Substitutions in a nanobody against a FYVE-type domain

A leucine in a loop near the target's C-terminus stood at the centre of this site, just beyond a helix and followed by two glycines. The target was a FYVE-type domain-containing protein from Bilateria, and the binder was a nanobody. All structures and effects described here came from computation, with nothing measured experimentally.

Target sequence: MSDLCKSFLMTFTVPSEIMLLAYMKGNANLCRAIVRSGARMGLNNNQGINIFNYQVATKQLLFRLLDMLSKEPPWCDGSNCYECAAKFGVTTRKHHCRHCGRLLCHKCSIKEIPIIKFDLNKPVRVCDICFDVLTLGGVS

Starting nanobody: DVQLQESGGGLVQAGGSLRLSCAASGSISSFYAVGWWRQAPGKEREFVARIVRAGSPNLADSVKGRFTISIDSAENTLALQMNRLKPEDTAVYYCFAISRSRYWGQGTQVTVSS

Folding the sequences together gives this model.
């Protein structure tokens, strides 16, 4: 398969690159539309950059996107923790944030909280960013 | 269903102090988080302060060093101590709580005159 064909397939099958591009340009309306479509939250681009680790002056847009989630997004997979980059293996087990769906190690998913908007009425694992979002009382 | 009631708002001179209270229909220590937001006329809501279960208080940069948030377990109230108030602190202050869901109070007006 040619490099152009592979790039085209990656574009159609990896919605996180479109979300990351929209996020980097500050296009809040496009970001919201991608979230409503049920895209995975936080897939990396080729350089390991995602909407969680991209350097911005404020995380307000990220918090609004996470707060608007109405159902659990598809879980991410991979070989490394999306927060601290620790490699999974014998001593490092995979977990998921039950709010954003990111793949995390134990240390990056210690906090637990119910996610009532997902009908998760008992405490579930979440990442630190999602715990902050869920405990701020909302942005809108 | 959690009900929240704010009190302690009012008119105060710049440089003055106010203490806001929030009473809840249930044990405040059982909530995952409790805190304060504020909204000035014509502006979006602004985070002020929160306390999360088993965590340190978290305050907005604009109020650090001037405001203190605390829980009074004996009276089952959330408090916001506001010192060295500025006209920019004028807003309706809302208590919020995170338990089974997100709950908001109706707000209390704080007005700081120069």
């Amino acid at each position: 398969m040619s490099d152009l064909c592979k790039s085209f397939l990656m574009t159609f099958t990896v919605p996180s690159e479109i979300m990351l591009l929209a996020y980097m340009k500050g296009n809040a309306n496009l970001c919201r539309a991608i979230v409503r479509s049920g895209a995975r939250m936080g897939l990396n681009n080729n350089q390991g950059i995602n909407i969680f680790n991209y350097q911005v002056a404020t995380k307000q847009l990220l918090f609004r996107l996470l707060d608007m989630l109405s159902k659990e997004p598809p879980w991410c997979d991979g070989s490394n923790c999306y927060e601290c980059a620790a490699k999974f293996g014998v001593t490092t087990r995979k977990h998921h944030c039950r709010h954003c769906g990111r793949l995390l190690c134990h240390k990056c998913s210690i906090k637990e909280i119910p996610i009532i908007k997902f009908d998760l009425n008992k405490p579930v694992r979440v990442c630190d960013i999602c715990f902050d979002v869920l405990t701020l009382g909302g942005v809108s | 269903d959690v009900q929240l009631q704010e009190s302690g708002g009012g008119l105060v001179q710049a440089g003055g102090s106010l203490r806001l209270s929030c009473a809840a229909s249930g044990s405040i220590s059982s909530f995952y988080a409790v805190g304060w937001w504020r909204q000035a006329p014509g502006k979006e809501r602004e985070f002020v302060a929160r306390i999360v279960r088993a965590g340190s208080p978290n305050l907005a940069d604009s109020v650090k060093g001037r405001f203190t948030i605390s829980i009074d377990s004996a009276e089952n109230t959330l408090a916001l101590q506001m010192n060295r108030l500025k006209p920019e602190d004028t807003a309706v202050y809302y208590c919020f709580a995170i338990s089974r869901s997100r709950y908001w109070g109706q707000g209390t007006q704080v007005t700081v005159s120069s």

Numbering ran sequentially along each chain, without an antibody scheme. At the start, the nanobody's Trp37, Phe47, Arg50 and Phe96 surrounded that leucine, target Leu136. Every substitution was made in the nanobody, and each candidate was built from and compared with the best design so far.

The first candidate changed Ile98 to Met, Arg100 to Met and Ser101 to His in CDR3. Ile98 had rested on target Thr135, while the other two only grazed target Ile116. The combination was predicted to impair binding. It could not be placed reliably on the target, and no single substitution could be blamed.

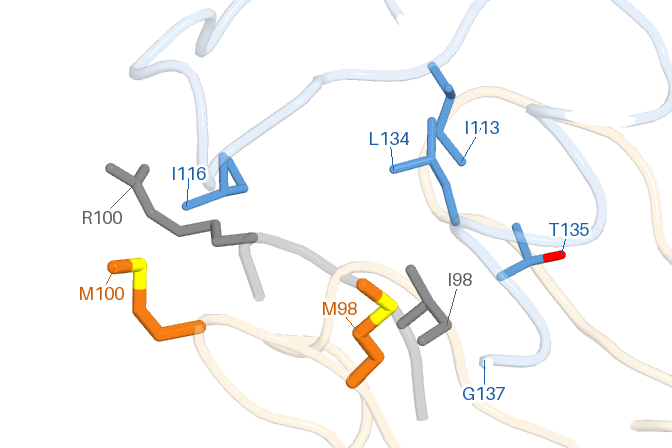
Ile98 to Met and Arg100 to Met near target Ile116 and Thr135, with old side chains gray, new ones orange and target residues blue. Only one of the repeated predictions is pictured each time, with dashes for its possible hydrogen bonds; some don't hold up in repeat predictions, and the text doesn't count them.

Arg100 to Met was then tried alone, replacing the arginine that brushed target Ile116. The predicted effect was negative, and the binding geometry was uncertain. So faint a contact did not explain the loss.

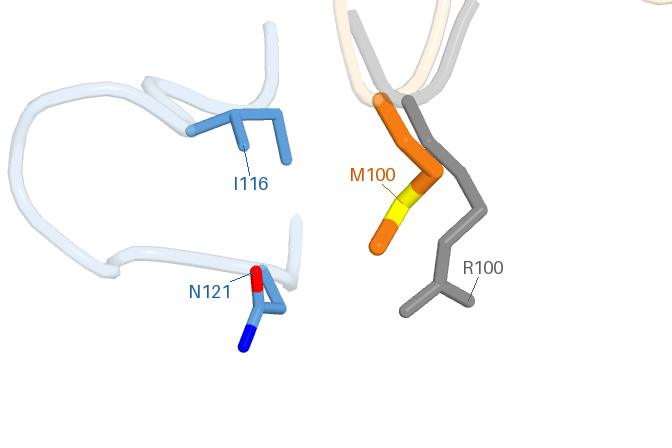
Arg100 to Met, laid onto the earlier pose near target Ile116 and Asn121.

Arg102 to Tyr replaced a CDR3 residue that formed a salt bridge with target Asp67 and lay against target Gly137. This was expected to reduce affinity. No dependable pose emerged, but losing the charge pair was a plausible cause.

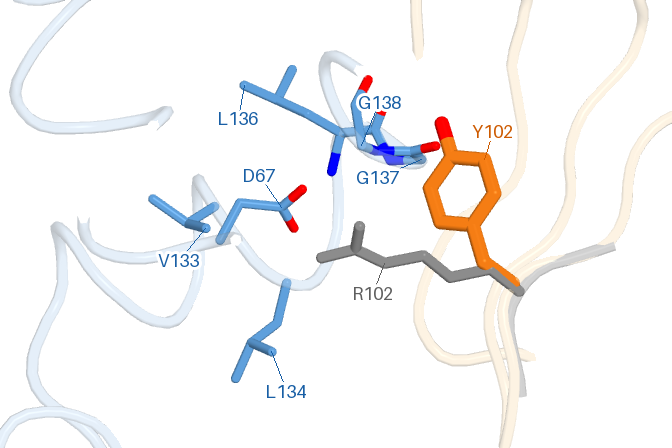
Arg102 to Tyr, overlaid on the earlier pose beside target Asp67 and Gly137.

Arg100 to Tyr put an aromatic ring where the arginine had skimmed target Ile116. The modelled interface deteriorated, leaving the placement in doubt. With methionine and tyrosine both disfavored, the arginine's charge may have mattered more than its contacts suggested.

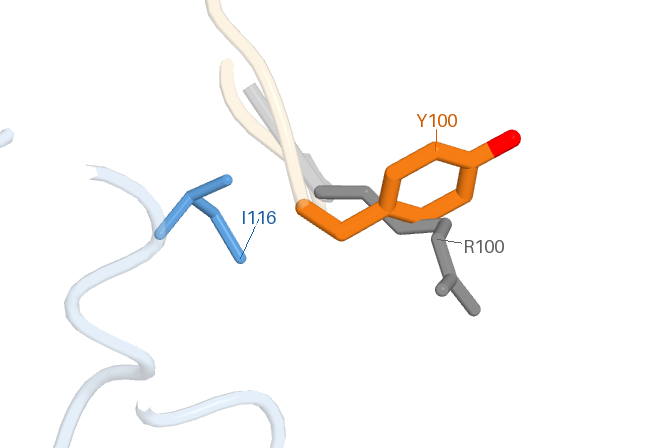
Arg100 to Tyr beside target Ile116.

Another candidate combined Ala33 to Leu in CDR1, Val52 to Ile in CDR2 and Arg102 to Leu. Ala33 had touched target Thr135, Val52 target Phe131, and Arg102 target Asp67 and Gly137. Together they were predicted to impair binding. There was no trustworthy structure, and their separate contributions stayed unknown.

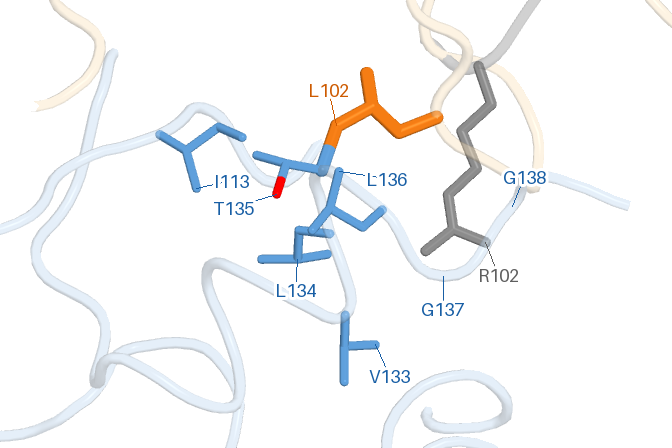
Arg102 to Leu near target Val133, Leu136 and Gly137.

Tyr32 to Arg, Arg100 to Ile and Arg102 to Tyr were made together. Tyr32, in CDR1, had leaned on target Ile113 and Pro114, while the arginines met target Ile116 and Asp67, respectively. The predicted effect was negative, with no clear binding mode. Replacing either arginine alone had already been unfavorable, so this said little about position 32.

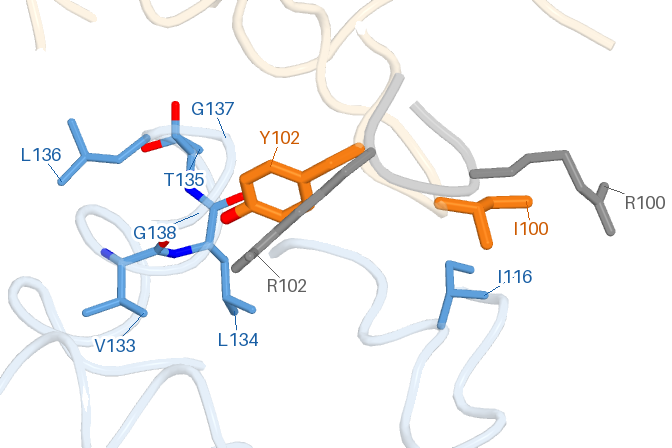
Arg102 to Tyr and Arg100 to Ile, laid onto the earlier pose near target Ile116 and Gly137.

Val52 to Leu lengthened the CDR2 side chain that sat against target Phe131. The modelled interface improved, and this candidate replaced the starting nanobody as the best design so far. Leu52 kept that contact and also reached target Thr135, one helical turn along. Its extra reach probably let it cover more of the helix face with nonpolar surface.

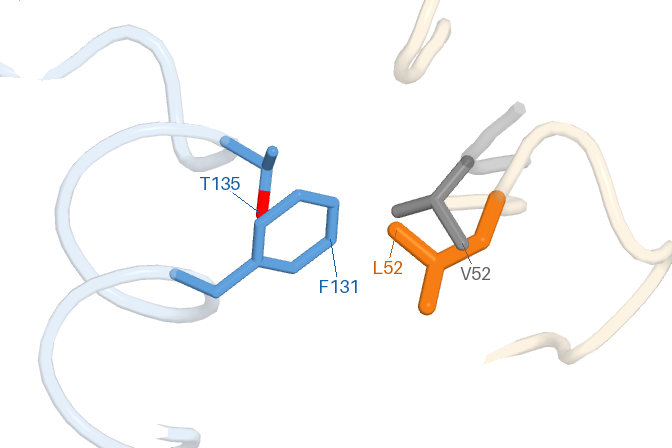
Val52 to Leu beside target Phe131 and Thr135.

With Leu52 in place, Tyr32 to Val removed the ring that lay on target Ile113 and Pro114. The substitution was expected to enhance affinity and was kept. Val32 held both contacts and added target Ile116. Nanobody Arg100 gained a salt bridge with target Asp119 and a hydrogen bond to the Ile116 backbone, and Arg102 gained one to the backbone of target Gly137. Nanobody Arg50, however, lost its salt bridge and backbone hydrogen bond with target Asp132. The smaller side chain may have let CDR3 settle closer to the target's loop.

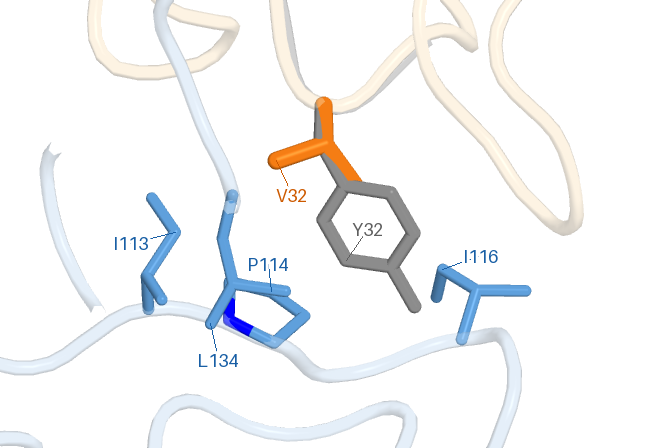
Tyr32 to Val near target Ile113, Pro114 and Ile116, with the old nanobody laid onto the new pose.

Arg102 to Leu was next made alone. By now the arginine paired with target Asp67 and hydrogen-bonded to the backbone of target Val133 and Gly137. The change was predicted to impair binding severely. The complex could not be modelled with confidence, but a leucine side chain could supply none of those polar interactions.

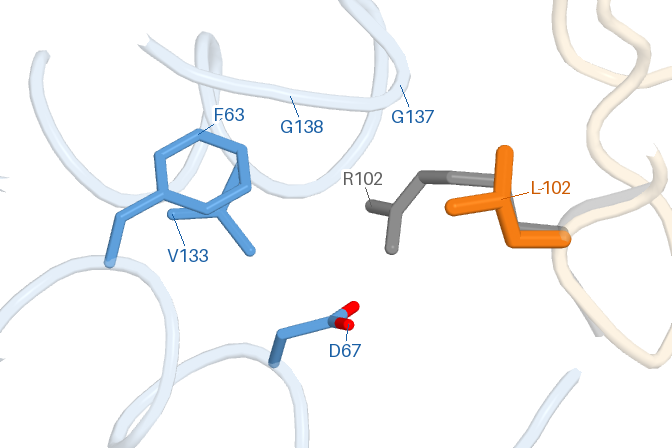
Arg102 to Leu, overlaid on the earlier pose near target Asp67, Val133 and Gly137.

Arg102 to Asn offered the same target partners, Asp67, Val133 and Gly137, a short neutral amide. The predicted effect was strongly negative, and the pose was unresolved. Polarity alone was apparently insufficient in this setting, perhaps for lack of reach or charge.

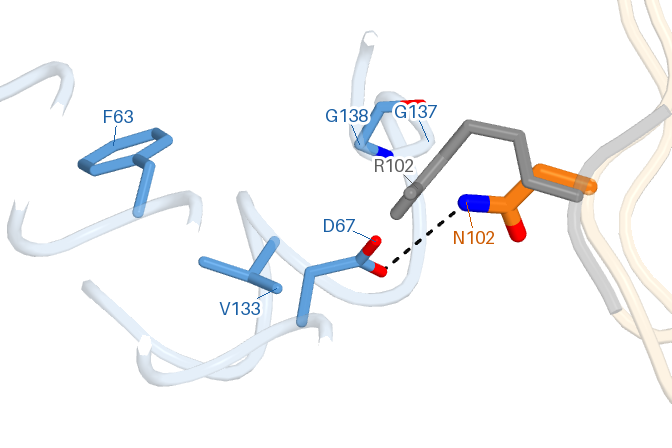
Arg102 to Asn near target Asp67, Val133 and Gly137.

Ser99 to Leu enlarged a CDR3 residue at the fringe of target Ile116 and Lys117. Predicted binding was essentially unchanged, so serine stayed. The leucine did settle against Ile116, but more nonpolar contact at this edge seemed to add little.

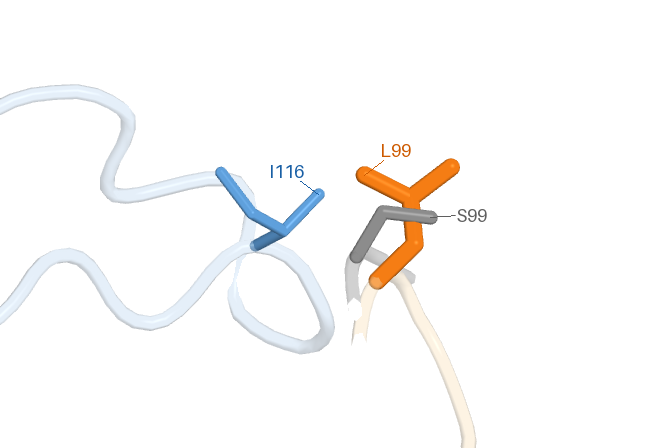
Ser99 to Leu beside target Ile116.

Ile98 to Leu moved the branch point of the side chain resting on target Thr135. The modelled interface deteriorated. Leu98 met target Leu134 instead, and although nanobody Phe96 picked up Thr135, Ala33 lost it. Nanobody Trp37 also lost its hydrogen bond to the backbone of target Leu136 and its contact with Gly138. Branching close to the backbone, as in isoleucine, may have helped seat these neighbours.

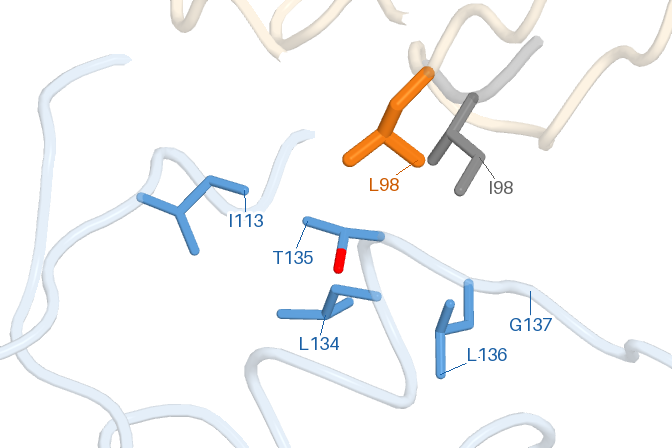
Ile98 to Leu near target Leu134, Thr135 and Leu136.

Phe96 to Thr, Ile98 to Val and Arg102 to Asn shortened three CDR3 side chains at once. Phe96 had covered target Leu136 and Gly137, Ile98 had touched target Thr135, and Arg102 had bonded to target Asp67, Val133 and Gly137. The set was predicted to improve binding, and all three were carried forward. Each new residue contacted Leu136, while Val98 retained Thr135 and Asn102 hydrogen-bonded to Asp67.

Elsewhere in the nanobody, Arg50 regained its salt bridge with target Asp132 but left Leu136, Phe47 gained target Gly137 and Gly138, and Trp104 lost Gly137. Since Asn102 alone had been strongly disfavored, the smaller neighbours probably allowed a shifted fit in which the amide could reach Asp67. No one substitution could take the credit.

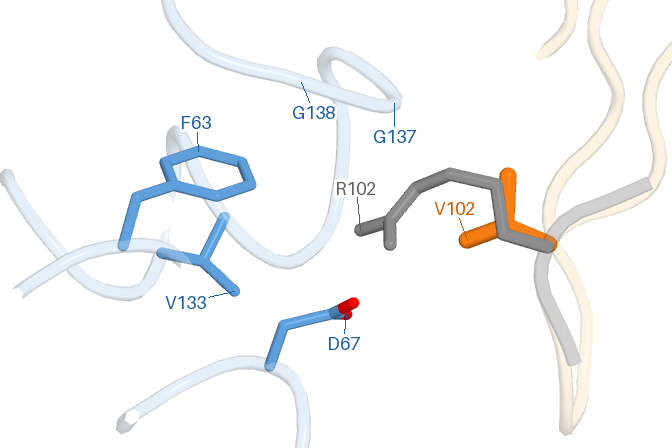
Arg102 to Val, laid onto the earlier pose near target Asp67, Val133 and Gly137.



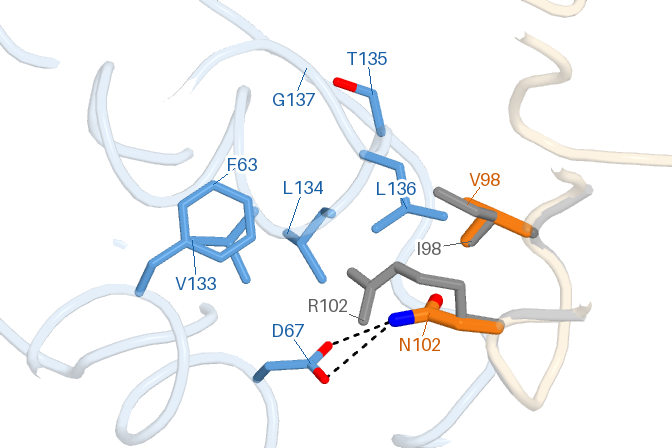
Arg102 to Asn and Ile98 to Val near target Asp67, Thr135 and Leu136.

Just before that triple substitution, Arg102 to Val had been tried on the design that still carried Phe96 and Ile98, replacing the arginine bonded to target Asp67, Val133 and Gly137. It was expected to reduce affinity greatly and was dropped. No reliable pose was found, though valine's inability to form those bonds was a likely cause.

On the design carrying Thr96 and Val98, Asn102 to Leu replaced the amide that bonded to target Asp67 and touched Leu136. The modelled interface deteriorated sharply, with no credible placement. Because the two side chains were similar in size, the lost hydrogen bond was the likelier explanation.

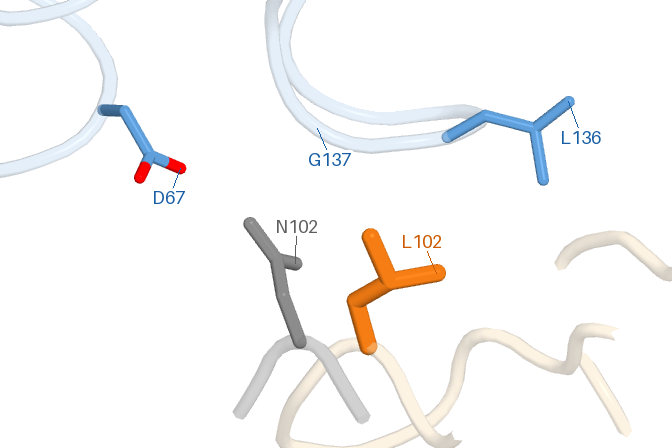
Asn102 to Leu near target Asp67, Leu136 and Gly137.

In CDR2, Arg50 to Leu, Leu52 to Tyr and Arg53 to Lys came together. Arg50 had paired with target Asp132 and hydrogen-bonded to Thr135, Leu52 had lain across target Phe131 and Thr135, and Arg53 had scarcely reached target Pro114. The predicted effect was strongly negative, and the geometry was uncertain. Losing the Arg50 bonds or crowding the helix with tyrosine could each have contributed.

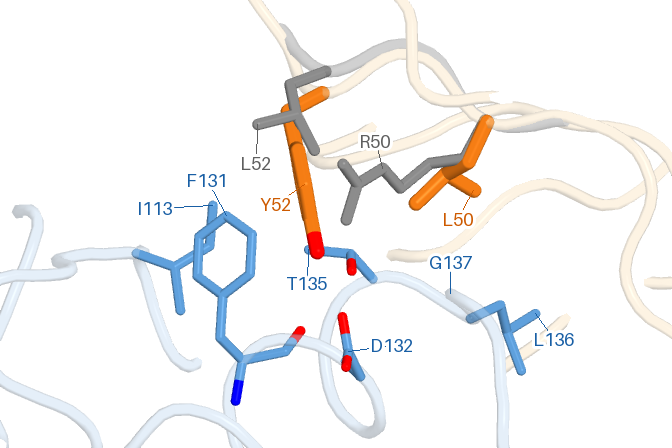
Leu52 to Tyr and Arg50 to Leu, overlaid on the earlier pose near target Phe131, Asp132 and Thr135.

Asn102 to Lys put a positive charge where the amide met target Asp67 and Leu136. This was expected to reduce affinity, so asparagine stayed. Lys102 did form a salt bridge with Asp67 and a hydrogen bond to the backbone of target Val133, but nanobody Val98 lost target Thr135. The longer side chain may have disturbed the compact fit, although the contacts, which included other gains, did not clearly explain the result.

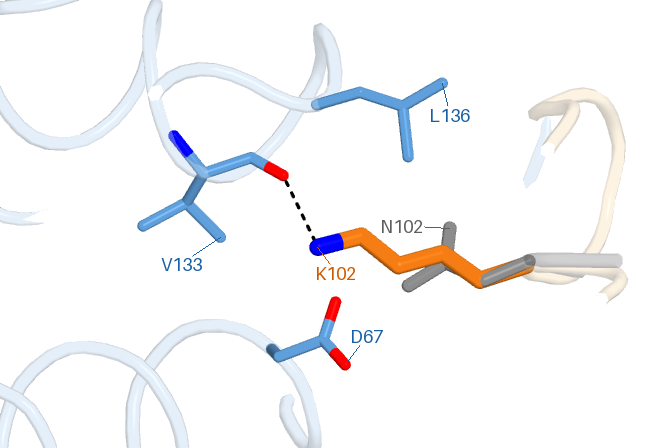
Asn102 to Lys near target Asp67, Val133 and Leu136.

The best design overall carried Tyr32 to Val, Val52 to Leu, Phe96 to Thr, Ile98 to Val and Arg102 to Asn. It was predicted to bind far better than the start, and its interface was modelled with confidence.

Final nanobody: DVQLQESGGGLVQAGGSLRLSCAASGSISSFVAVGWWRQAPGKEREFVARILRAGSPNLADSVKGRFTISIDSAENTLALQMNRLKPEDTAVYYCTAVSRSNYWGQGTQVTVSS

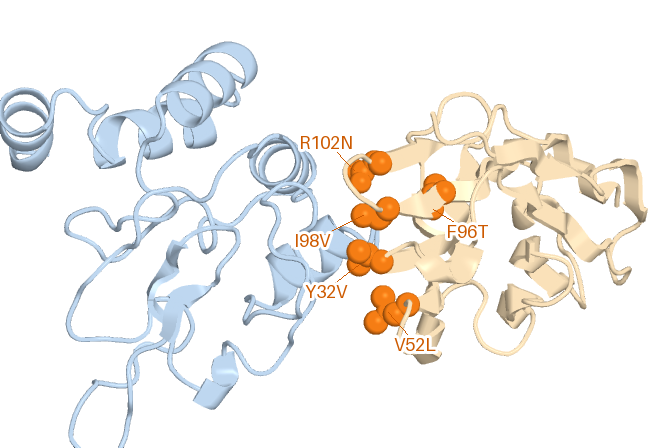
The final complex, with the target pale blue, the nanobody pale orange and the side chains that differ from the start as orange spheres.

The predictions favored compact nanobody residues around target Leu136, with Thr96, Val98 and Asn102 adopted as a set and Trp37 bonding to the leucine's backbone. On the target helix they favored Leu52 across Phe131 and Thr135, alongside the retained Ala33, and on the target's Ile113 and Ile116 a small nonpolar Val32. The target's aspartates each had a polar partner: Arg50 for Asp132, Arg100 for Asp119 and Asn102 for Asp67. Position 102 depended on its neighbours, preferring arginine to asparagine beside Phe96 and Ile98, but asparagine to lysine beside Thr96 and Val98. The predictions disfavored nonpolar or aromatic residues at 100 and 102, leucine at 98, and the joint replacement of Arg50, Leu52 and Arg53.